The site on this target, a Death-on-curing family protein from Pyrodictiaceae, posed a problem of mixed chemistry. Its largely helical surface set aliphatic and aromatic side chains among acidic and basic ones, so a binder had to cover nonpolar patches while accommodating the charges beside them.

Target sequence: MARKKVRRKRCVIRYPSVSLLLYIVEELCRHYPRDHIAVVSVDALESILESARYAARYTRSSCRVKKIIAAATLFYEAITRHPLTDGNKRFAVVLLRAFLKANRVRQPASAYEAAIRVARGEWSIEDLIEWLQHA

Starting design, a 74-residue minibinder: MSFEKLKRFIANLESPEMRRIFFELAREYVRSGGSEEVRRKLKELFGEVADEFLSLLDAFIEIDREEERLERRR

Here is the predicted structure of the unmutated complex.
Amino acid sequence: MARKKVRRKRCVIRYPSVSLLLYIVEELCRHYPRDHIAVVSVDALESILESARYAARYTRSSCRVKKIIAAATLFYEAITRHPLTDGNKRFAVVLLRAFLKANRVRQPASAYEAAIRVARGEWSIEDLIEWLQHA
Amino acid sequence: MSFEKLKRFIANLESPEMRRIFFELAREYVRSGGSEEVRRKLKELFGEVADEFLSLLDAFIEIDREEERLERRR
């Protein structure tokens, strides 16, 4: 690393498509049929993805930390924006697990319990970032 | 690898019979809480491509286990 600023290689973060998010909802419906889980708004799903992209893009951090910020944002937004009629915590857990695997980030324990803490207002995005960093 | 692999895997279940077998085993896997026998059958029949789908199923098992624990605390 020279003393002058070197243009950094672009961090490649693998985001799910909206079609993959809809597929996750389909699987939720198959495994929890009594809950009548449905998408309230496809725009809400798109907004969740856009928020994560924005948060990661405009943070000056390592690629690993950018991926963690994206993951925390996805998880937080999936729970708090209520894109589904029911099952938003479950959706967030599935989405988080898939995102971390796709980006080769270490999986934390107890993701459903984390979802409950977010839903209760006990955890912020910053708490999620710390939780993921120490996984 | 992970998102596109999963999409291609689902799309590549071309045979109705293979699709039915896959989803029957997937249901059994989740219902059993992650039976190693069922996991092996899925990997034997569908290979390493099934690993991405198994990761998804493991998330459902996690959710069910945690929900049950929290209900018992009440």

Nothing was measured in the laboratory: every structure and outcome was a computed prediction. All mutations were in the binder, and each design was made from, and compared with, the best design so far.

## Design 1: R73K

R73K left the binder no more or less sticky toward the target in the prediction. Neither arginine nor lysine, at the end of helix 4, made a lasting contact, and the positive charge was conserved. The starting design was retained.

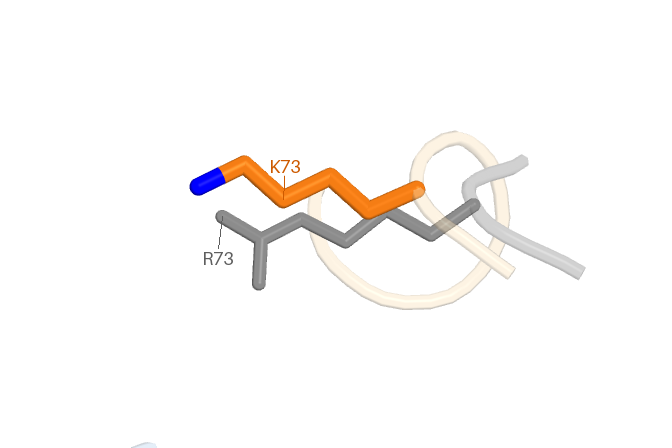
Close-up of R73K, with the old side chain gray and the new one orange; target residues, blue in these views, are too distant to be drawn. These views use one predicted model apiece and draw its polar contacts as dashes; a bond that most other predictions lack is treated as absent in the text.

## Design 2: E52S

The E52S variant was predicted to be neither a stronger nor a weaker binder. E52, in helix 4, only grazed target K101, and serine made no persistent contact. The acid apparently contributed little, and the mutation was not kept.

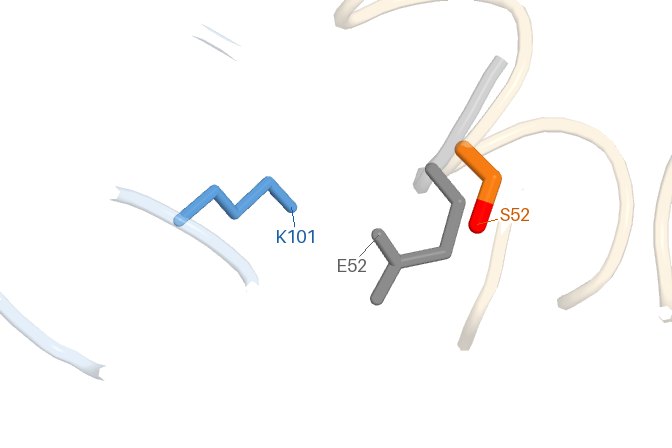
Close-up of E52S with target K101.

## Design 3: F60N

The modelled interaction with the target was essentially unaffected by F60N. In helix 4, F60 had rested against target E27, L28, H31, Y32 and V94, whereas asparagine only brushed the last four. The ring seemed dispensable, although new contacts from binder M1 may have compensated. F60 stayed.

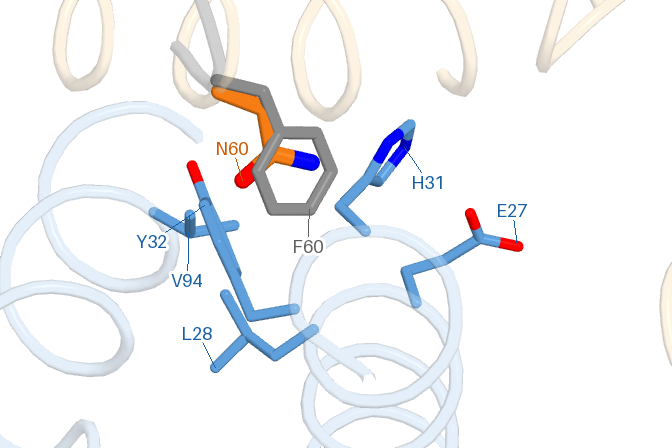
Close-up of F60N with target E27, L28, H31, Y32 and V94.

## Design 4: K7N/E66L

Against the best design so far, the predicted binding of K7N/E66L was far inferior. K7, in helix 1, had skimmed target S19, while E66, in helix 4, lay against target Y112 and near the like-charged E113. The variant could not be placed reliably on the target, and neither mutation could be singled out. Both were discarded.

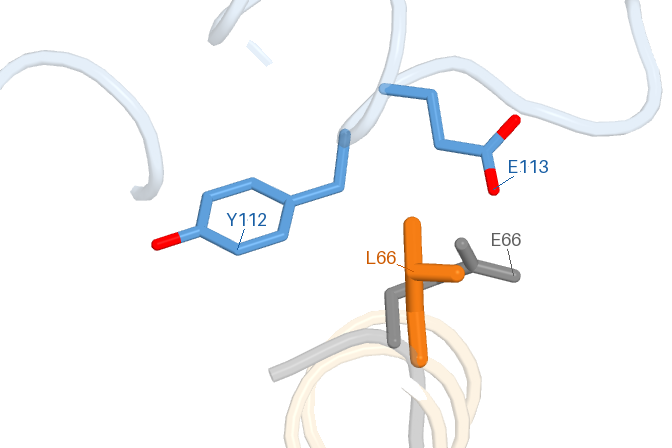
Close-up of E66L with target Y112 and E113.

## Design 5: L56V/D64E

For L56V/D64E, both in helix 4, the result was a large loss in predicted binding. L56 had packed against target E27 and V94, but valine met target Y23 instead. E64 preserved the hydrogen bond from D64 to target Y32. This pointed toward position 56, without separating the two mutations. The pair was dropped.

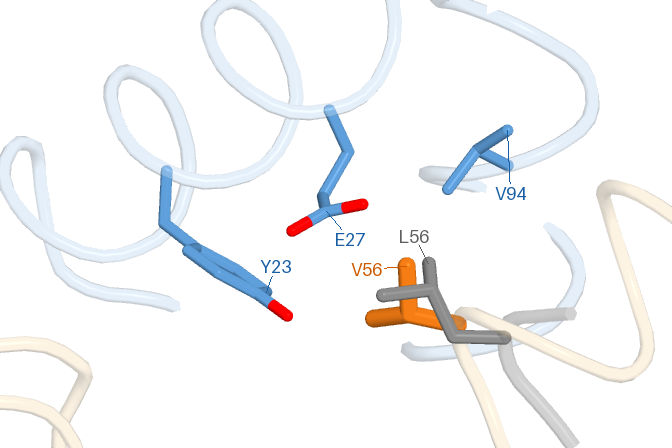
Close-up of L56V with target Y23, E27 and V94.

## Design 6: I63V

I63V appeared to impair modelled binding. Valine touched the same target residues from helix 4 as isoleucine had: R90, V93 and Y112. With one carbon fewer, it probably filled that space less well, and binder F60 and L70 also lost contact with target H31 and Y112, respectively. I63 was retained.

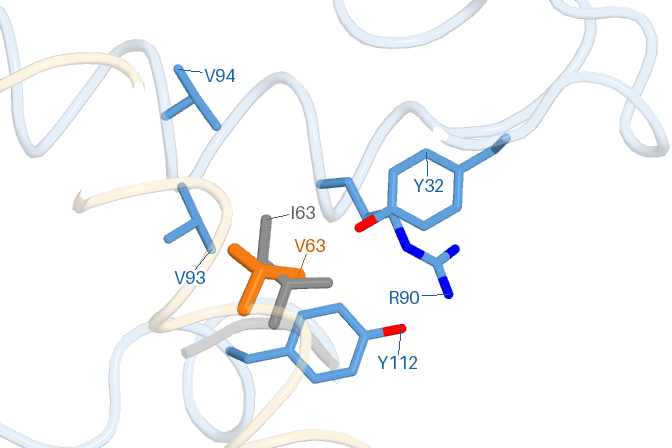
Close-up of I63V with target Y32, R90, V93, V94 and Y112.

## Design 7: F23M/D64H

F23M/D64H rendered the binder far less sticky toward the target in the model. Binder F23, in helix 2, had lightly touched target R30, and D64 had hydrogen-bonded to target Y32. No dependable binding arrangement emerged, so the loss could not be traced to either the ring or the acid. Neither mutation was kept.

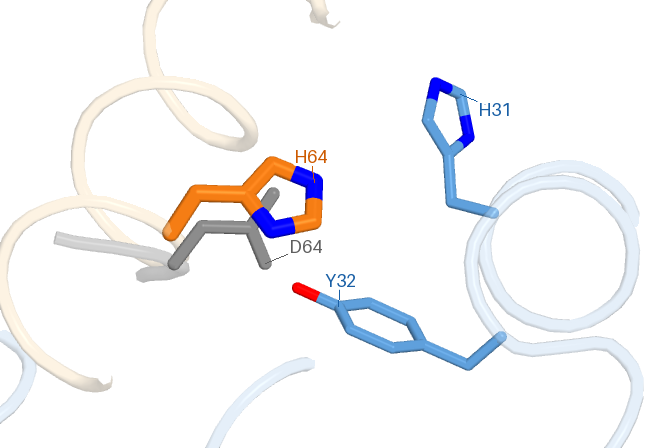
Close-up of D64H with target H31 and Y32.

## Design 8: D64E

Built with D64E alone, the binder was predicted to be neither stronger nor weaker. Glutamate kept both the negative charge and the hydrogen bond to target Y32, and also leaned against that residue. The position tolerated a longer acid, but D64 was carried forward.

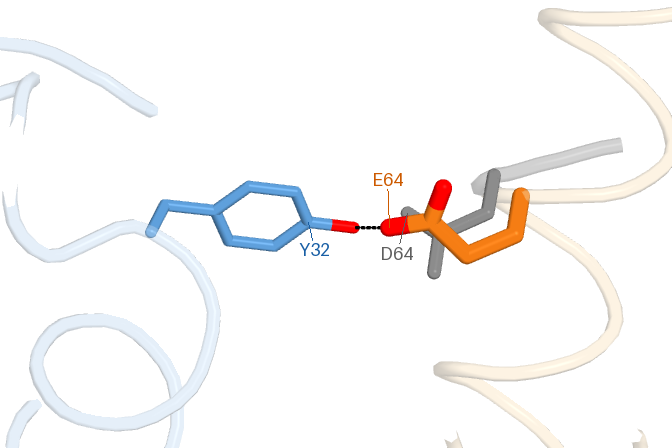
Close-up of D64E with target Y32.

## Design 9: L56M

The computed interaction was largely unchanged by L56M. Methionine maintained leucine's contact with target E27 and exchanged target V94 for Y23. A flexible nonpolar chain of similar size seemed an adequate substitute, though not a better one, and L56 remained.

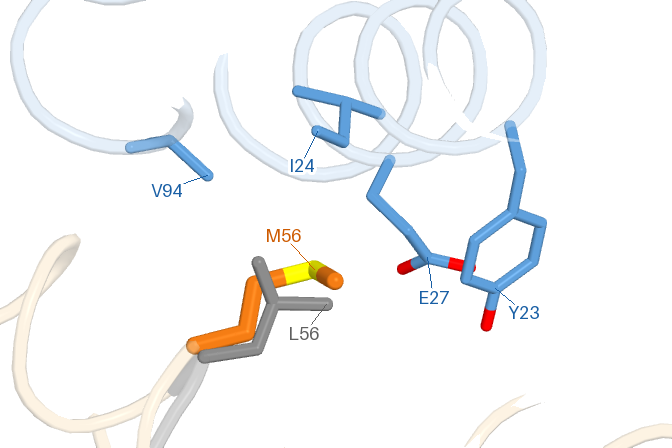
Close-up of L56M with target Y23, I24, E27 and V94.

## Design 10: L56V

Set against the best design so far, L56V alone was far inferior in predicted binding. Valine lost target E27 and scarcely reached V94, and farther along helix 4, I63 lost target Y112. Since methionine was tolerated, position 56 probably needed more reach than valine offered. This rejected mutation was enough to account for the loss in design 5.

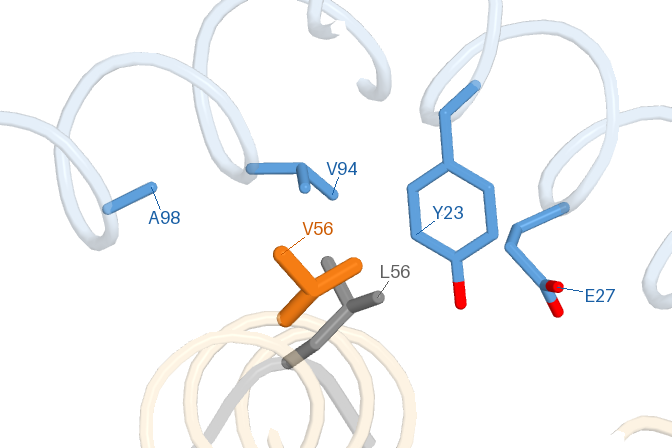
Close-up of L56V with target Y23, E27, V94 and A98.

## Design 11: K7R/A59T

K7R/A59T gave a gain in predicted binding. In helix 1, R7 lay against target Y23, where lysine had only skimmed target S19. In helix 4, A59 had contacted target V94 and R97, whereas T59 met V93 and V94. Arginine suits aromatic rings and threonine's methyl group suits valines, so either could have helped. Both were carried forward in the new best design so far.

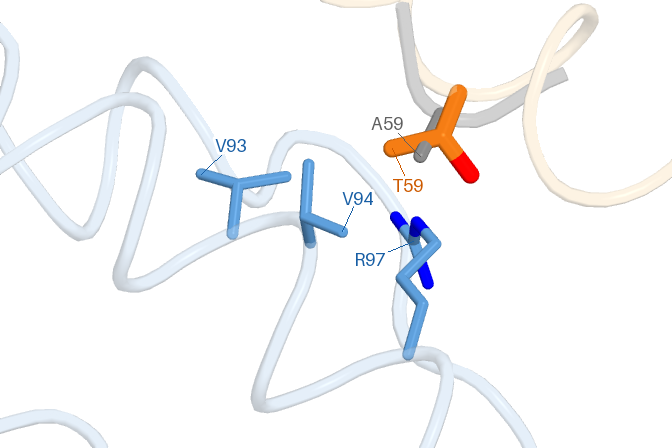
Close-up of A59T with target V93, V94 and R97.

## Design 12: F60I

F60I appeared to improve modelled binding. Isoleucine kept the ring's contacts with target H31 and Y32 but gave up E27 and L28. Elsewhere, binder F3 gained target R14, Y15 and P16, while R7 left target Y23. Given the neutral result with asparagine, a compact side chain that remained nonpolar may have seated the binder better, although the local contacts did not explain the gain. F60I was kept.

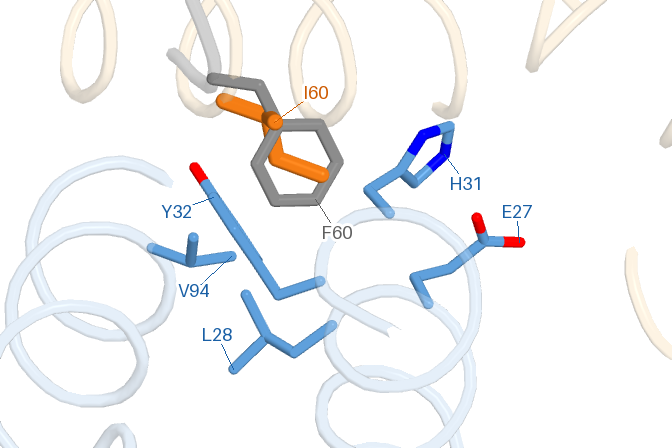
Close-up of F60I with target E27, L28, H31, Y32 and V94.

## Design 13: A26K

A26K made the binder no more or less sticky in the prediction. Alanine, in helix 2, had just reached target H31. Lysine formed a salt bridge with target E27 but also approached the positive target R30, and attraction and repulsion may have cancelled. It was not adopted.

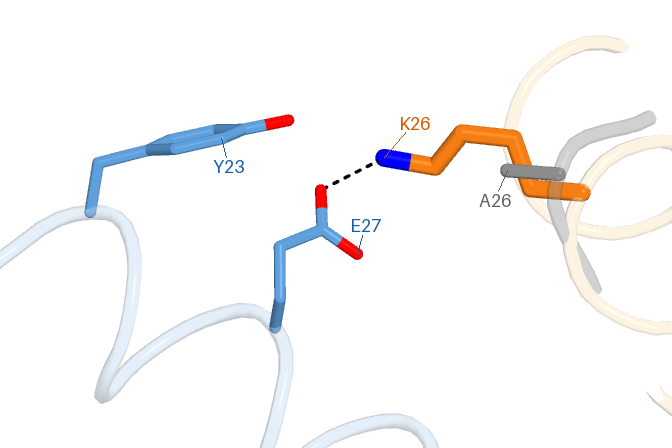
Close-up of A26K with target Y23 and E27.

## Design 14: L57R

The L57R variant was predicted to be a much weaker binder. L57, in helix 4, had made marginal contact with target E27 and H31. Arginine formed a salt bridge to E27 and a hydrogen bond to H31, but came near target R30, while binder L56 lost target E27 and V94. Repulsion and disturbed packing probably outweighed the new bonds, and L57 stayed.

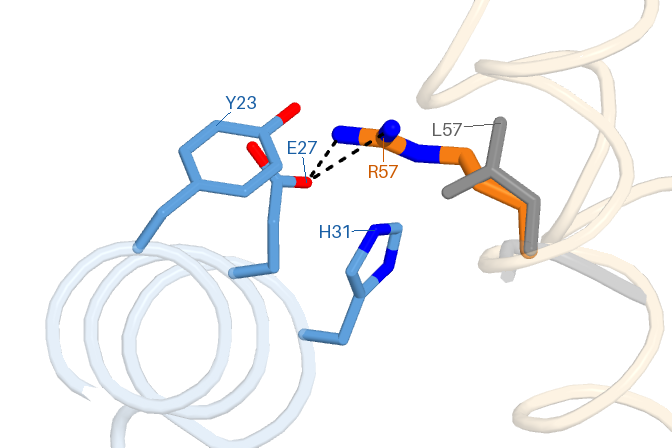
Close-up of L57R with target Y23, E27 and H31.

## Design 15: R27L

The predicted interaction benefited greatly from R27L. Binder R27, in helix 2, had hardly touched target H31, whereas leucine settled against it. Binder R19 also gained a salt bridge to target E26, though near target R30. Nonpolar cover for the histidine, and one fewer positive charge near this part of the target, plausibly explained the gain. R27L joined the best design so far.

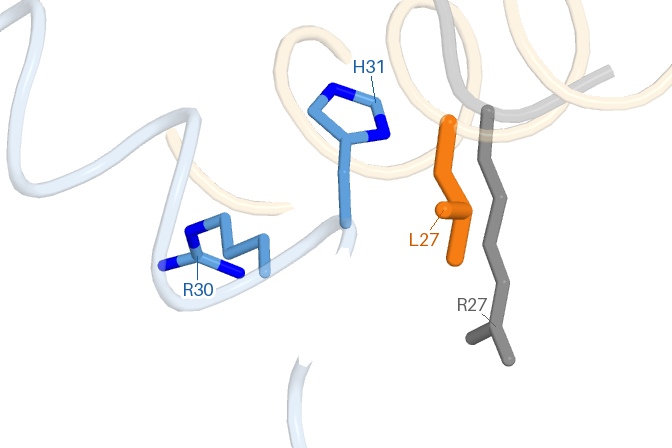
Close-up of R27L with target R30 and H31.

## Design 16: E67L

Compared with the best design so far, E67L was far inferior in computed binding. Leucine preserved the helix 4 contact with target Y112 but could not replace glutamate's salt bridge to target R90. Binder R19 also lost its bridge to target E26. Leaving R90 without its acidic partner was the likely cause, and E67 was retained.

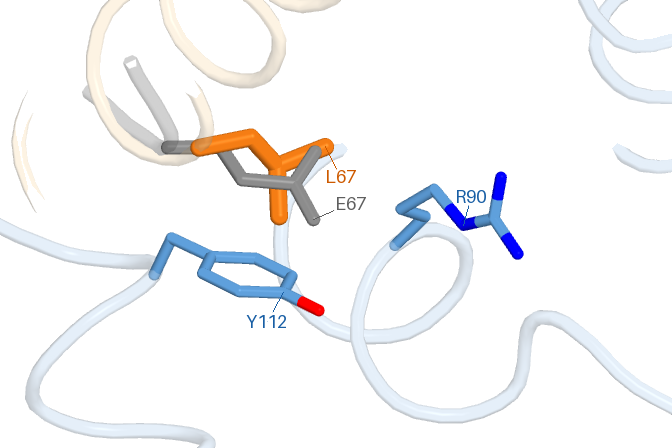
Close-up of E67L with target R90 and Y112.

## Design 17: D64N

The result for D64N was a large loss in predicted binding. Asparagine, like aspartate, packed against and hydrogen-bonded to target Y32, although binder M1 lost target A98, K101 and A102. The local contacts did not explain the loss. With glutamate tolerated and the histidine-containing design poor, the negative charge probably mattered, perhaps by strengthening the hydrogen bond. D64 was kept.

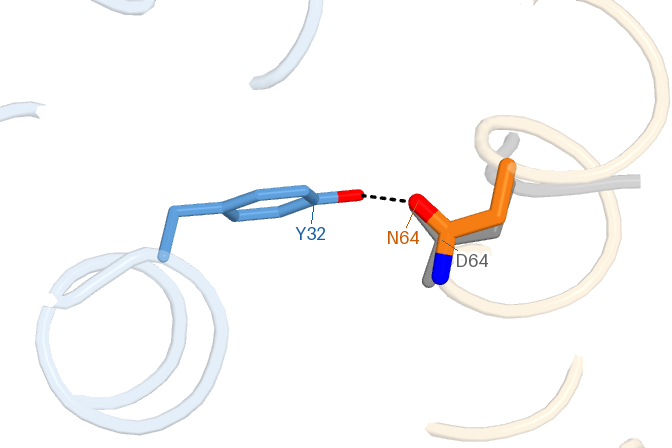
Close-up of D64N with target Y32.

## The final design and the target's preferences

The best design overall was design 15, which carried K7R/R27L/A59T/F60I. It was predicted to bind far better than the starting design, with a confidently modelled interface.

Final sequence: MSFEKLRRFIANLESPEMRRIFFELALEYVRSGGSEEVRRKLKELFGEVADEFLSLLDTIIEIDREEERLERRR

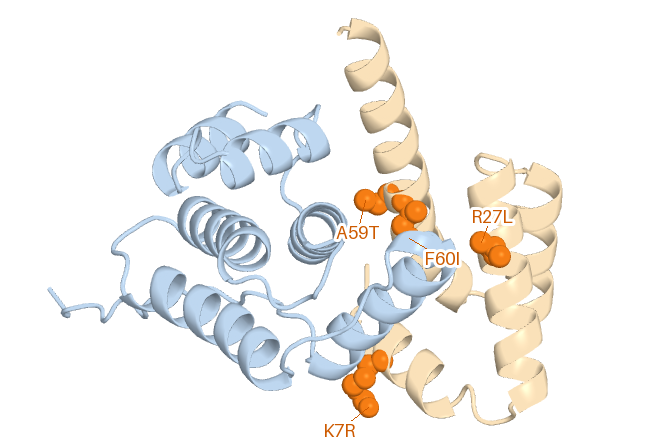
The final complex, with the target pale blue, the binder pale orange and side chains that differ from the start as orange spheres.

Helix 4 carried much of the interface. There the predictions favored a long nonpolar side chain at binder position 56, near target Y23 and V94, and isoleucine at both 60, against target L28, H31 and Y32, and 63, against target R90, V93 and Y112. Beside these, they favored acids: aspartate or glutamate at 64 for target Y32, and glutamate at 67 for target R90. In helix 2, leucine at 27 was preferred against target H31. R7 and T59 were supported only as a pair. Binder F3, on the patch around target Y15, and E62, paired with target R97, also contributed contacts but were never varied.

The predictions disfavored shortening 56 or 63 to valine, removing the charge at 64 or 67, and placing arginine at 57. New salt bridges to target E27 brought no predicted benefit when the added positive charge also sat near target R30.